How does a small helical protein grip a surface where greasy side chains lie right beside acidic ones? The nonpolar groups favor burial, while the carboxylates need either water or a polar partner. That was the problem posed by this site on a Knr4/Smi1-like domain-containing protein from Streptococcus.

The target sequence: MAVVTVLKKIIRLYEETTFIPQPVSFSNEKLRIQSSDLTGELLNYYQHIVFNEDLFFANQTFNIILLALDSPARTVECWALQDILQFSEGQYQIFATTDTDDILFCDMKDDSSPVYAGSPGDPNFYKLSESLTEFLEFYFAFSNFWKQREDVPQEEYIVGTGDLIERYLSPNVQATAKEYLLR

The starting binder, a 66-residue minibinder: MKLTEEELEEILELLFEALKELKEASKSGDPETDAFIWKAKKAVFKALNAISRLFPDIFREFMERR

Here is the predicted structure of the unmutated complex.
């Protein structure tokens, strides 16, 4: 369970650096999920992870909130995305947000659950990873590199995050990930 | 103006109490209300994380005592 293993690392890192416990547990058995729209790695993710609440990560410059399966923030209505067909038909499934009200979602037509970001007022979606596991491995590396670093100069952030993108993300997504993360 | 350690610890206690109350309120079952409560929880976490960055030693000691 690669996705479960990397999430455990992210949680451990956060709890060790902030001492804020995350309300999550893990199941060896596949949990029953009453959603016909979830597929691939994202389905497997929710089948093995028990969220008691959303998981707020906010100790670095790119902060995400991993959403419980029943989180209100997973709904299309929460983000007014009803007029985008892929969202209203369930092809795009929101699994996280940022502390700046961006959404992170997966494309369910690909079993690897590639990750995209969307921002308010920006019509583009930015592909961040070829899989959910790849995104989470990147996020672990990013979080570990930047943990407890306050007031990072812009130049240092660009160089350091650019290096992490090049090391941990597939070549196909590096340009769009840089466009999103370094803007 | 300067915050005392005691004032900061009081702020931290209030923030964690707010999270507790927001968790209880999220049992309403109304989707619109739950979405609003979710945004309120996010704001409280942003405050906690700001304190964690700005006053890391005090935050660590506070959390170790919890």

Every structure here was computed, and every effect on binding was inferred from those models rather than measured.

At the outset, the binder's second helix made most of the contacts. Its W38 lay against target I65, L67, A73 and W79 and hydrogen-bonded to D54, while its K42 formed a salt bridge with target D101. The first helix reached target E53, and the third covered target T18, F19 and I20.

## Round 1: L54K

We began with L54K in the binder's second helix, where the leucine only grazed target E150. Predicted binding was essentially unchanged, and the starting design remained the current lead. The lysine found no lasting partner, and binder F59 lost touch with target T18. Placing a positive charge near an acid had not been enough to make a salt bridge.

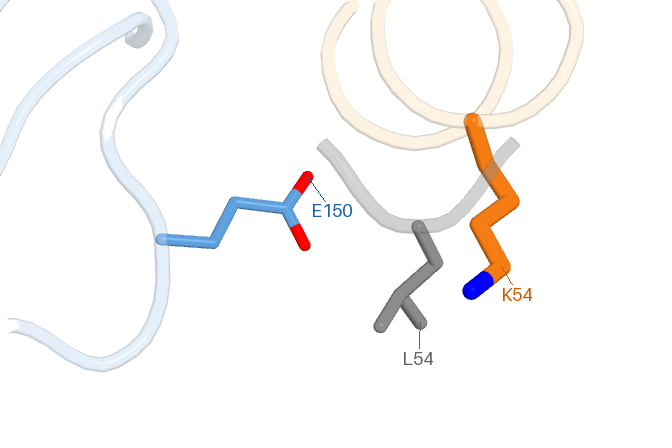
L54K near target E150, with the old side chain in gray, the new one in orange and target residues in blue. The close-ups each come from a single predicted structure, whose polar contacts are dashed; a bond that most other predictions lack is treated as absent in the text.

## Round 2: A35I and F45M

Two mutations came together in the second helix, A35I and F45M. The alanine had just brushed target P72, and the phenylalanine had rested on target F56. The result was expected to be a much stronger binder and became the current lead.

I35 reached target E77 and C78, while M45 kept the contact with F56. Binder K46 gained a hydrogen bond to the backbone of target D99, and several other contacts shifted. Isoleucine plausibly filled space that alanine left empty, though the two mutations shared the credit.

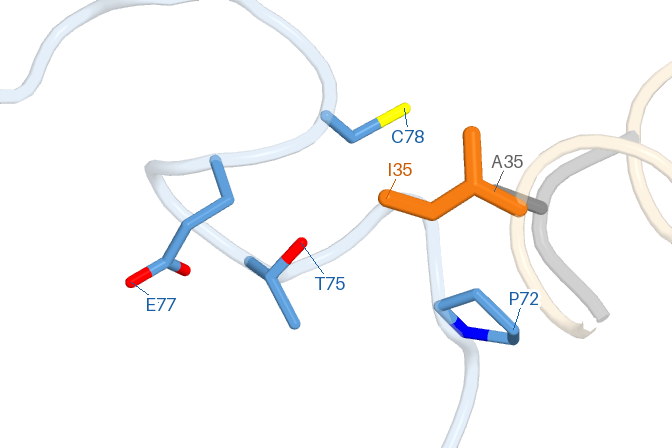
A35I with target P72, T75, E77 and C78.

## Round 3: L14A and F59V

Next, L14A and F59V shortened two binder side chains. L14, in the first helix, had no regular contact with the target, and F59, in the third, leaned on target I20. The pair was expected neither to help nor to hurt, so it was set aside. A14 stayed out of contact, and V59 only skimmed target T18, suggesting that the ring's contact with I20 contributed little.

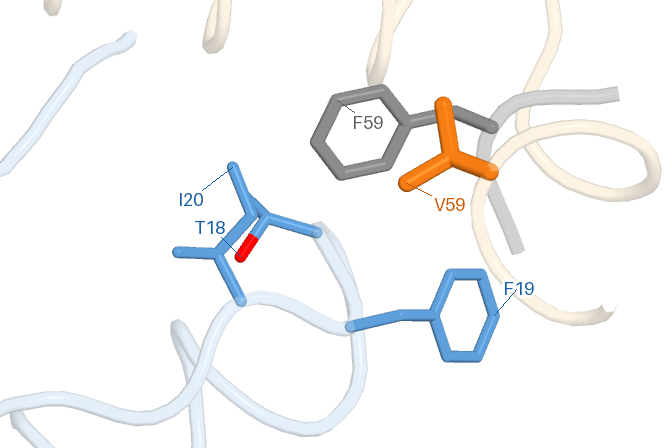
F59V with target T18, F19 and I20.

## Round 4: I35Q and K46R

I35Q replaced the isoleucine lying against target E77 and C78, and K46R replaced the lysine bonded to the backbone of target D99. This was expected to hurt badly, and the current lead stood. Q35 made only glancing contact with target P72, T75 and C78. R46 still touched D99 but lacked the hydrogen bond. Either loss could have been responsible.

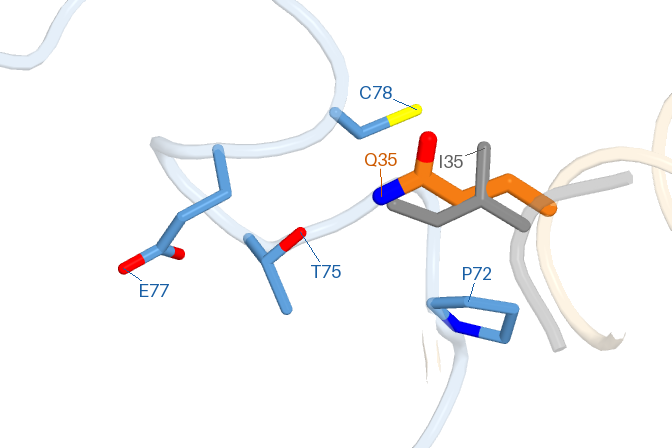
I35Q with target P72, T75, E77 and C78.

## Round 5: K42H

Binder K42 lay along target F56, I65 and D99, with its charged tip paired to D101. With the mutation K42H, the design was expected to be a weaker binder and was dropped. Histidine kept F56 and I65 but lost both aspartates. Lysine probably suited this spot because it offered a hydrocarbon stem to the nonpolar residues and a charge to the acid beyond them. Histidine is shorter and mostly neutral.

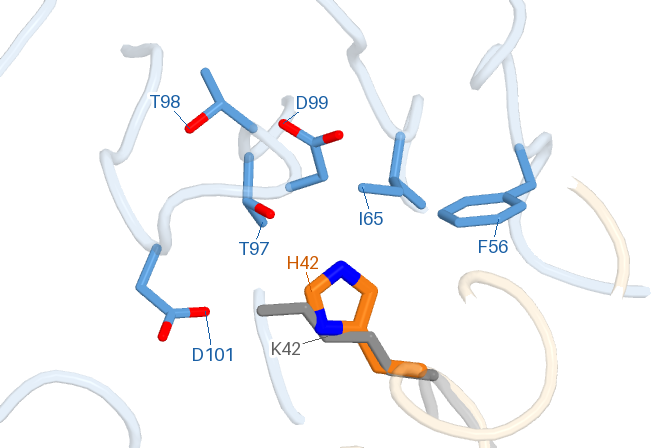
K42H with target F56, I65, T97, T98, D99 and D101.

## Round 6: K23H

The same exchange was then made in the first helix, as K23H, where the lysine touched target E53. This time the prediction hardly moved, and the current lead was retained. H23 hydrogen-bonded to E53, so another polar partner could apparently serve that glutamate about equally well.

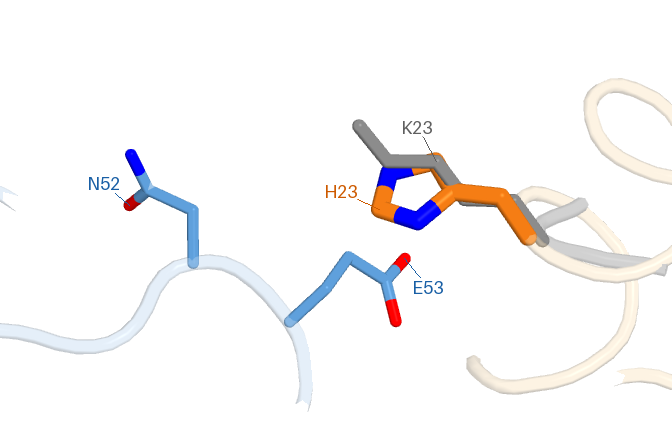
K23H with target N52 and E53.

## Round 7: R60Q

In the third helix, R60Q replaced an arginine resting against target F19. No real change in binding was expected, and the mutation was not kept. The glutamine also lay against F19, and binder R53 picked up a contact with the target's own Q60. The arginine's charge seemed unimportant for covering that ring.

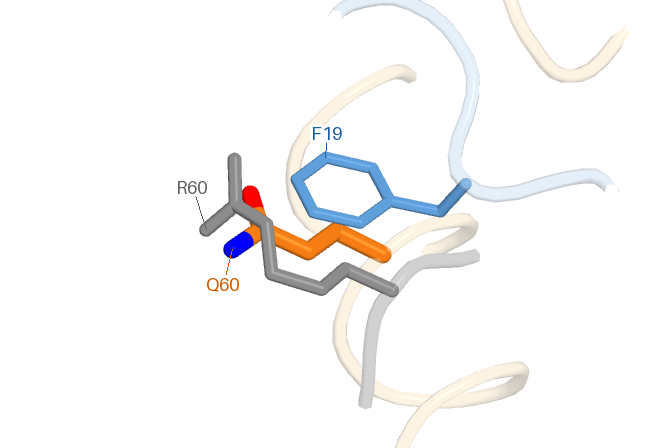
R60Q with target F19.

## Round 8: N49Y

Back in the second helix, N49 hydrogen-bonded to target Y14 and touched A58. The mutation N49Y was expected to help, and it gave us a new current lead.

The tyrosine gave up the bond to Y14 but spread across target T18, I20, F56 and A58, and hydrogen-bonded to Q22 and the backbone of F56. The likely advantage was that its ring covered nonpolar surface while the side chain still satisfied polar groups. Elsewhere, binder W38 added contacts with target L67 and T97.

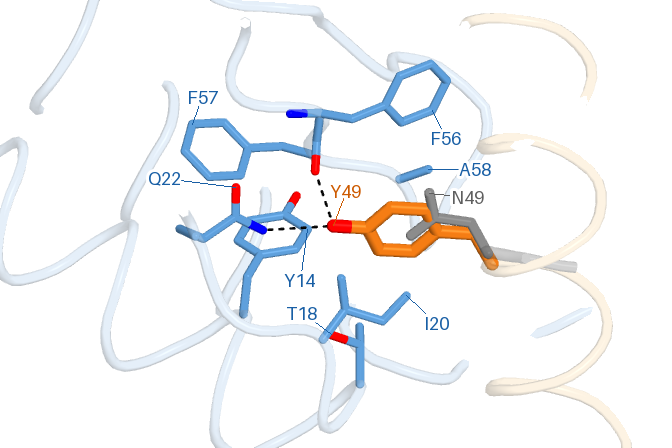
N49Y with target Y14, T18, I20, Q22, F56, F57 and A58.

## Round 9: K39F

K39F changed a second-helix lysine that had no consistent partner on the target. A stronger binder was expected from this mutation, and it joined the current lead. The phenylalanine settled against target C78 and W79, and neighboring binder W38 gained contact with target I65. The ring probably extended the nonpolar cluster around W38 onto surface the lysine had left unused.

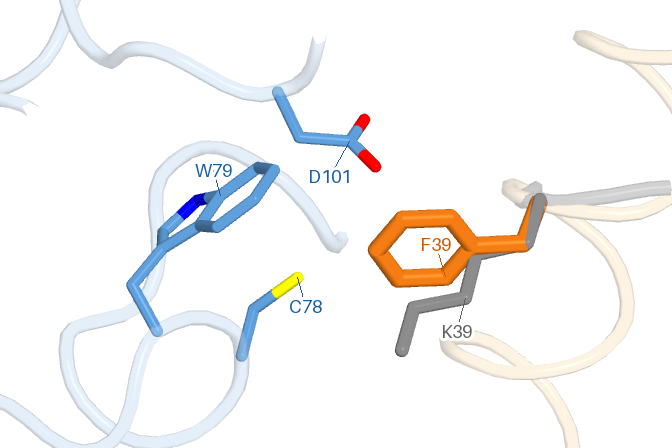
K39F with target C78, W79 and D101.

## Round 10: P31R

Binder P31, near the start of the second helix, also lacked a regular target contact. P31R left expected binding about where it was and was not carried forward. Yet the arginine touched target T75 and formed a salt bridge with E77. Why no gain? Perhaps an ion pair at the rim of the interface only just repaid the cost of displacing water.

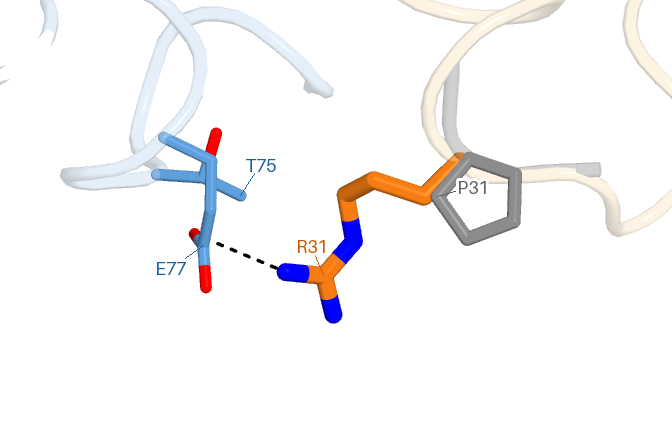
P31R with target T75 and E77.

## Round 11: I35M and K46H

I35M and K46H revisited two binder positions. By now I35 touched target C78, while K46 touched target F56 and bonded to the backbone of D99. Together the mutations were expected to hurt, so the current lead stayed.

M35 kept C78. H46 touched D99 but lost F56 and the hydrogen bond, although binder K42 now bonded to that backbone instead. The lysine's lost contacts or methionine's greater flexibility might have been the cost, but this round could not separate them.

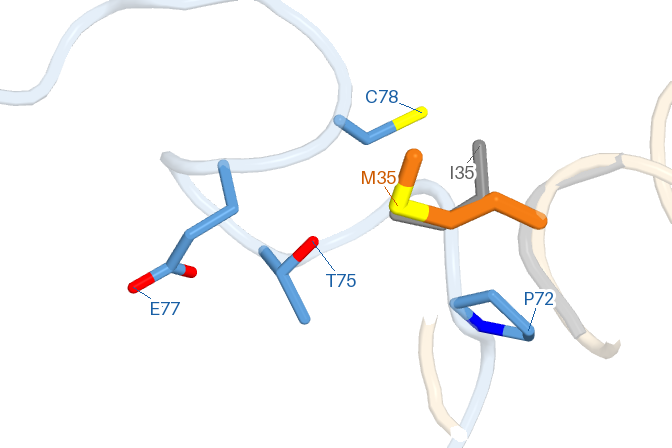
I35M with target P72, T75, E77 and C78.

## Round 12: D34W and F39Y

D34W replaced the binder aspartate beside target P72, and F39Y added a hydroxyl to the ring on target C78 and W79. The variant was expected to be a weaker binder and was discarded.

W34 touched P72 and A73, while Y39 left C78 and W79 to hydrogen-bond with target D101. Binder I35 lost C78, and W38 lost L67 and P72. The new contacts seemed to come at the expense of the nonpolar cluster, though either mutation could have disturbed it.

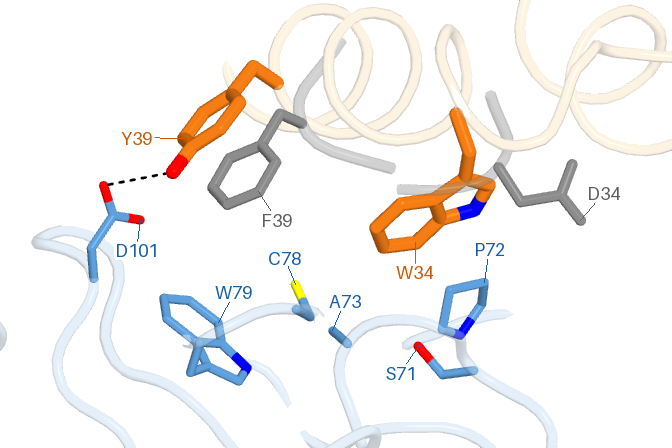
F39Y and D34W with target S71, P72, A73, C78, W79 and D101.

## Round 13: S52H

S52H replaced a second-helix serine that hydrogen-bonded to the backbone of target T18. The expected effect was neutral, leaving the current lead in place. Histidine traded that bond for contact with target F19, while binder Y49 lost its bond to Q22 and binder M63 lost P21. The gain and the losses may have roughly cancelled.

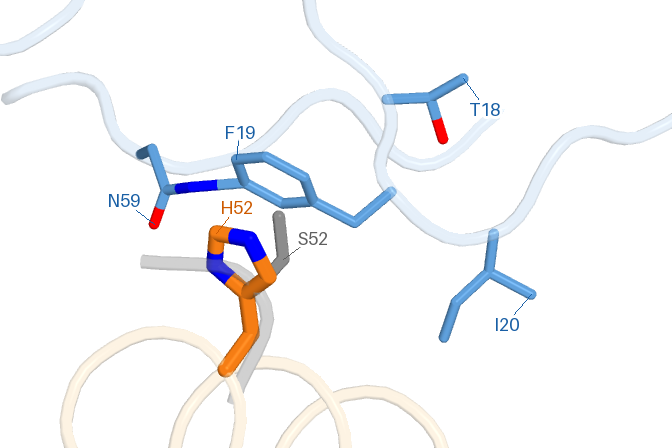
S52H with target T18, F19, I20 and N59.

## Round 14: D34Q and K41W

D34Q altered the binder aspartate next to target P72, and K41W removed a lysine salt-bridged to target E53. The combination was expected to help and became the current lead.

Q34 kept the P72 contact, and W41 lay across target D54, F56 and I65. Burying an indole on that largely nonpolar patch plausibly outweighed the lost salt bridge. Removing a negative charge near an acidic target could also have contributed, and neither mutation was tried alone.

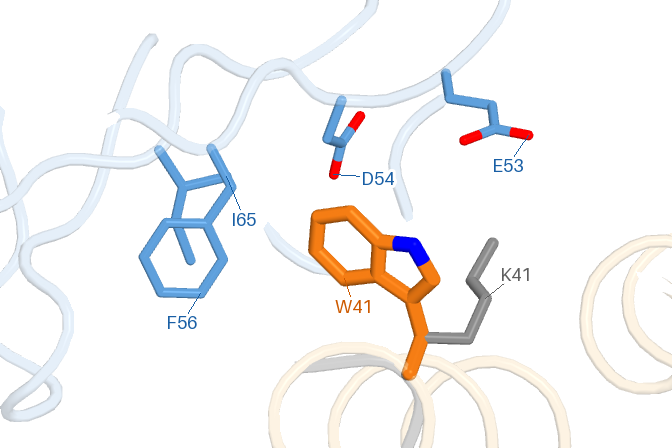
K41W with target E53, D54, F56 and I65.

## Round 15: I35Y and M45Y

I35Y and M45Y put tyrosines where the binder touched target C78 and F56, respectively. A far weaker binder was expected, and both were rejected.

Y45 stayed on F56, but Y35 left C78 and only brushed target D101. Binder Q34 and W38 lost P72, and W38 also lost its hydrogen bond to D54. New polar contacts from binder K42 and K46 to target D99 evidently did not compensate. One or both rings may have been too bulky, unseating the helix.

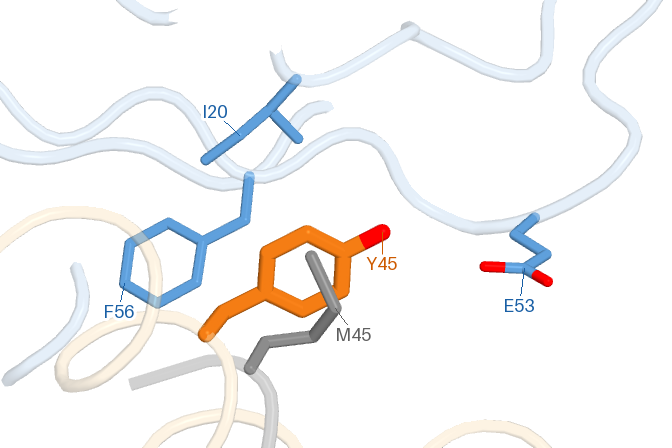
M45Y with target I20, E53 and F56.

## What the target wanted

The best design came from round 14 and carried D34Q, A35I, K39F, K41W, F45M and N49Y. It was expected to be a much stronger binder than the start, and its interface was modelled with confidence.

Its sequence: MKLTEEELEEILELLFEALKELKEASKSGDPETQIFIWFAWKAVMKALYAISRLFPDIFREFMERR

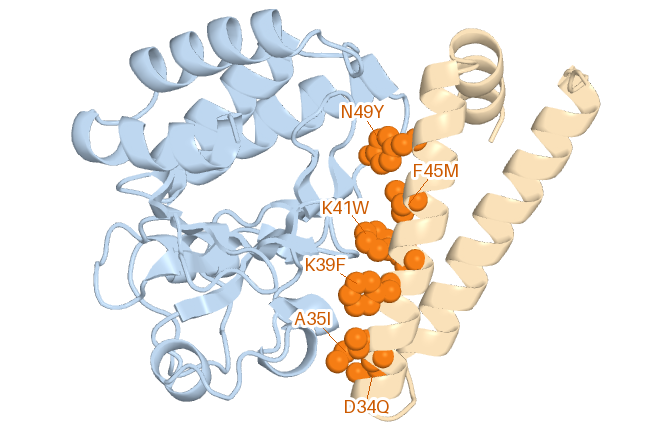
The final complex, with the target in pale blue, the binder in pale orange and side chains that differ from the start as orange spheres.

The predictions favored a second helix that covered the target's nonpolar surface broadly. W38, never itself mutated, sat among target I65, L67, P72, A73 and W79. Around it they favored phenylalanine at binder position 39 against C78 and W79, and tyrosine at 49, combining a ring with hydrogen bonds. Isoleucine at 35, methionine at 45, tryptophan at 41 and glutamine at 34 were favored too, though only as parts of paired mutations.

Among charged residues, the clearest preference was for lysine at binder position 42, reaching past target F56 and I65 to D101. Lysine at 46 also looked worth keeping. The changes tried at 14, 23, 31, 52, 54, 59 and 60 made little predicted difference, even when one added a salt bridge.

The predictions argued against histidine at 42 and, less directly, against replacing I35 or K46, placing tyrosine at 39 or 45, or placing tryptophan at 34. Above all, they favored added bulk where it covered more nonpolar surface and left W38 well seated.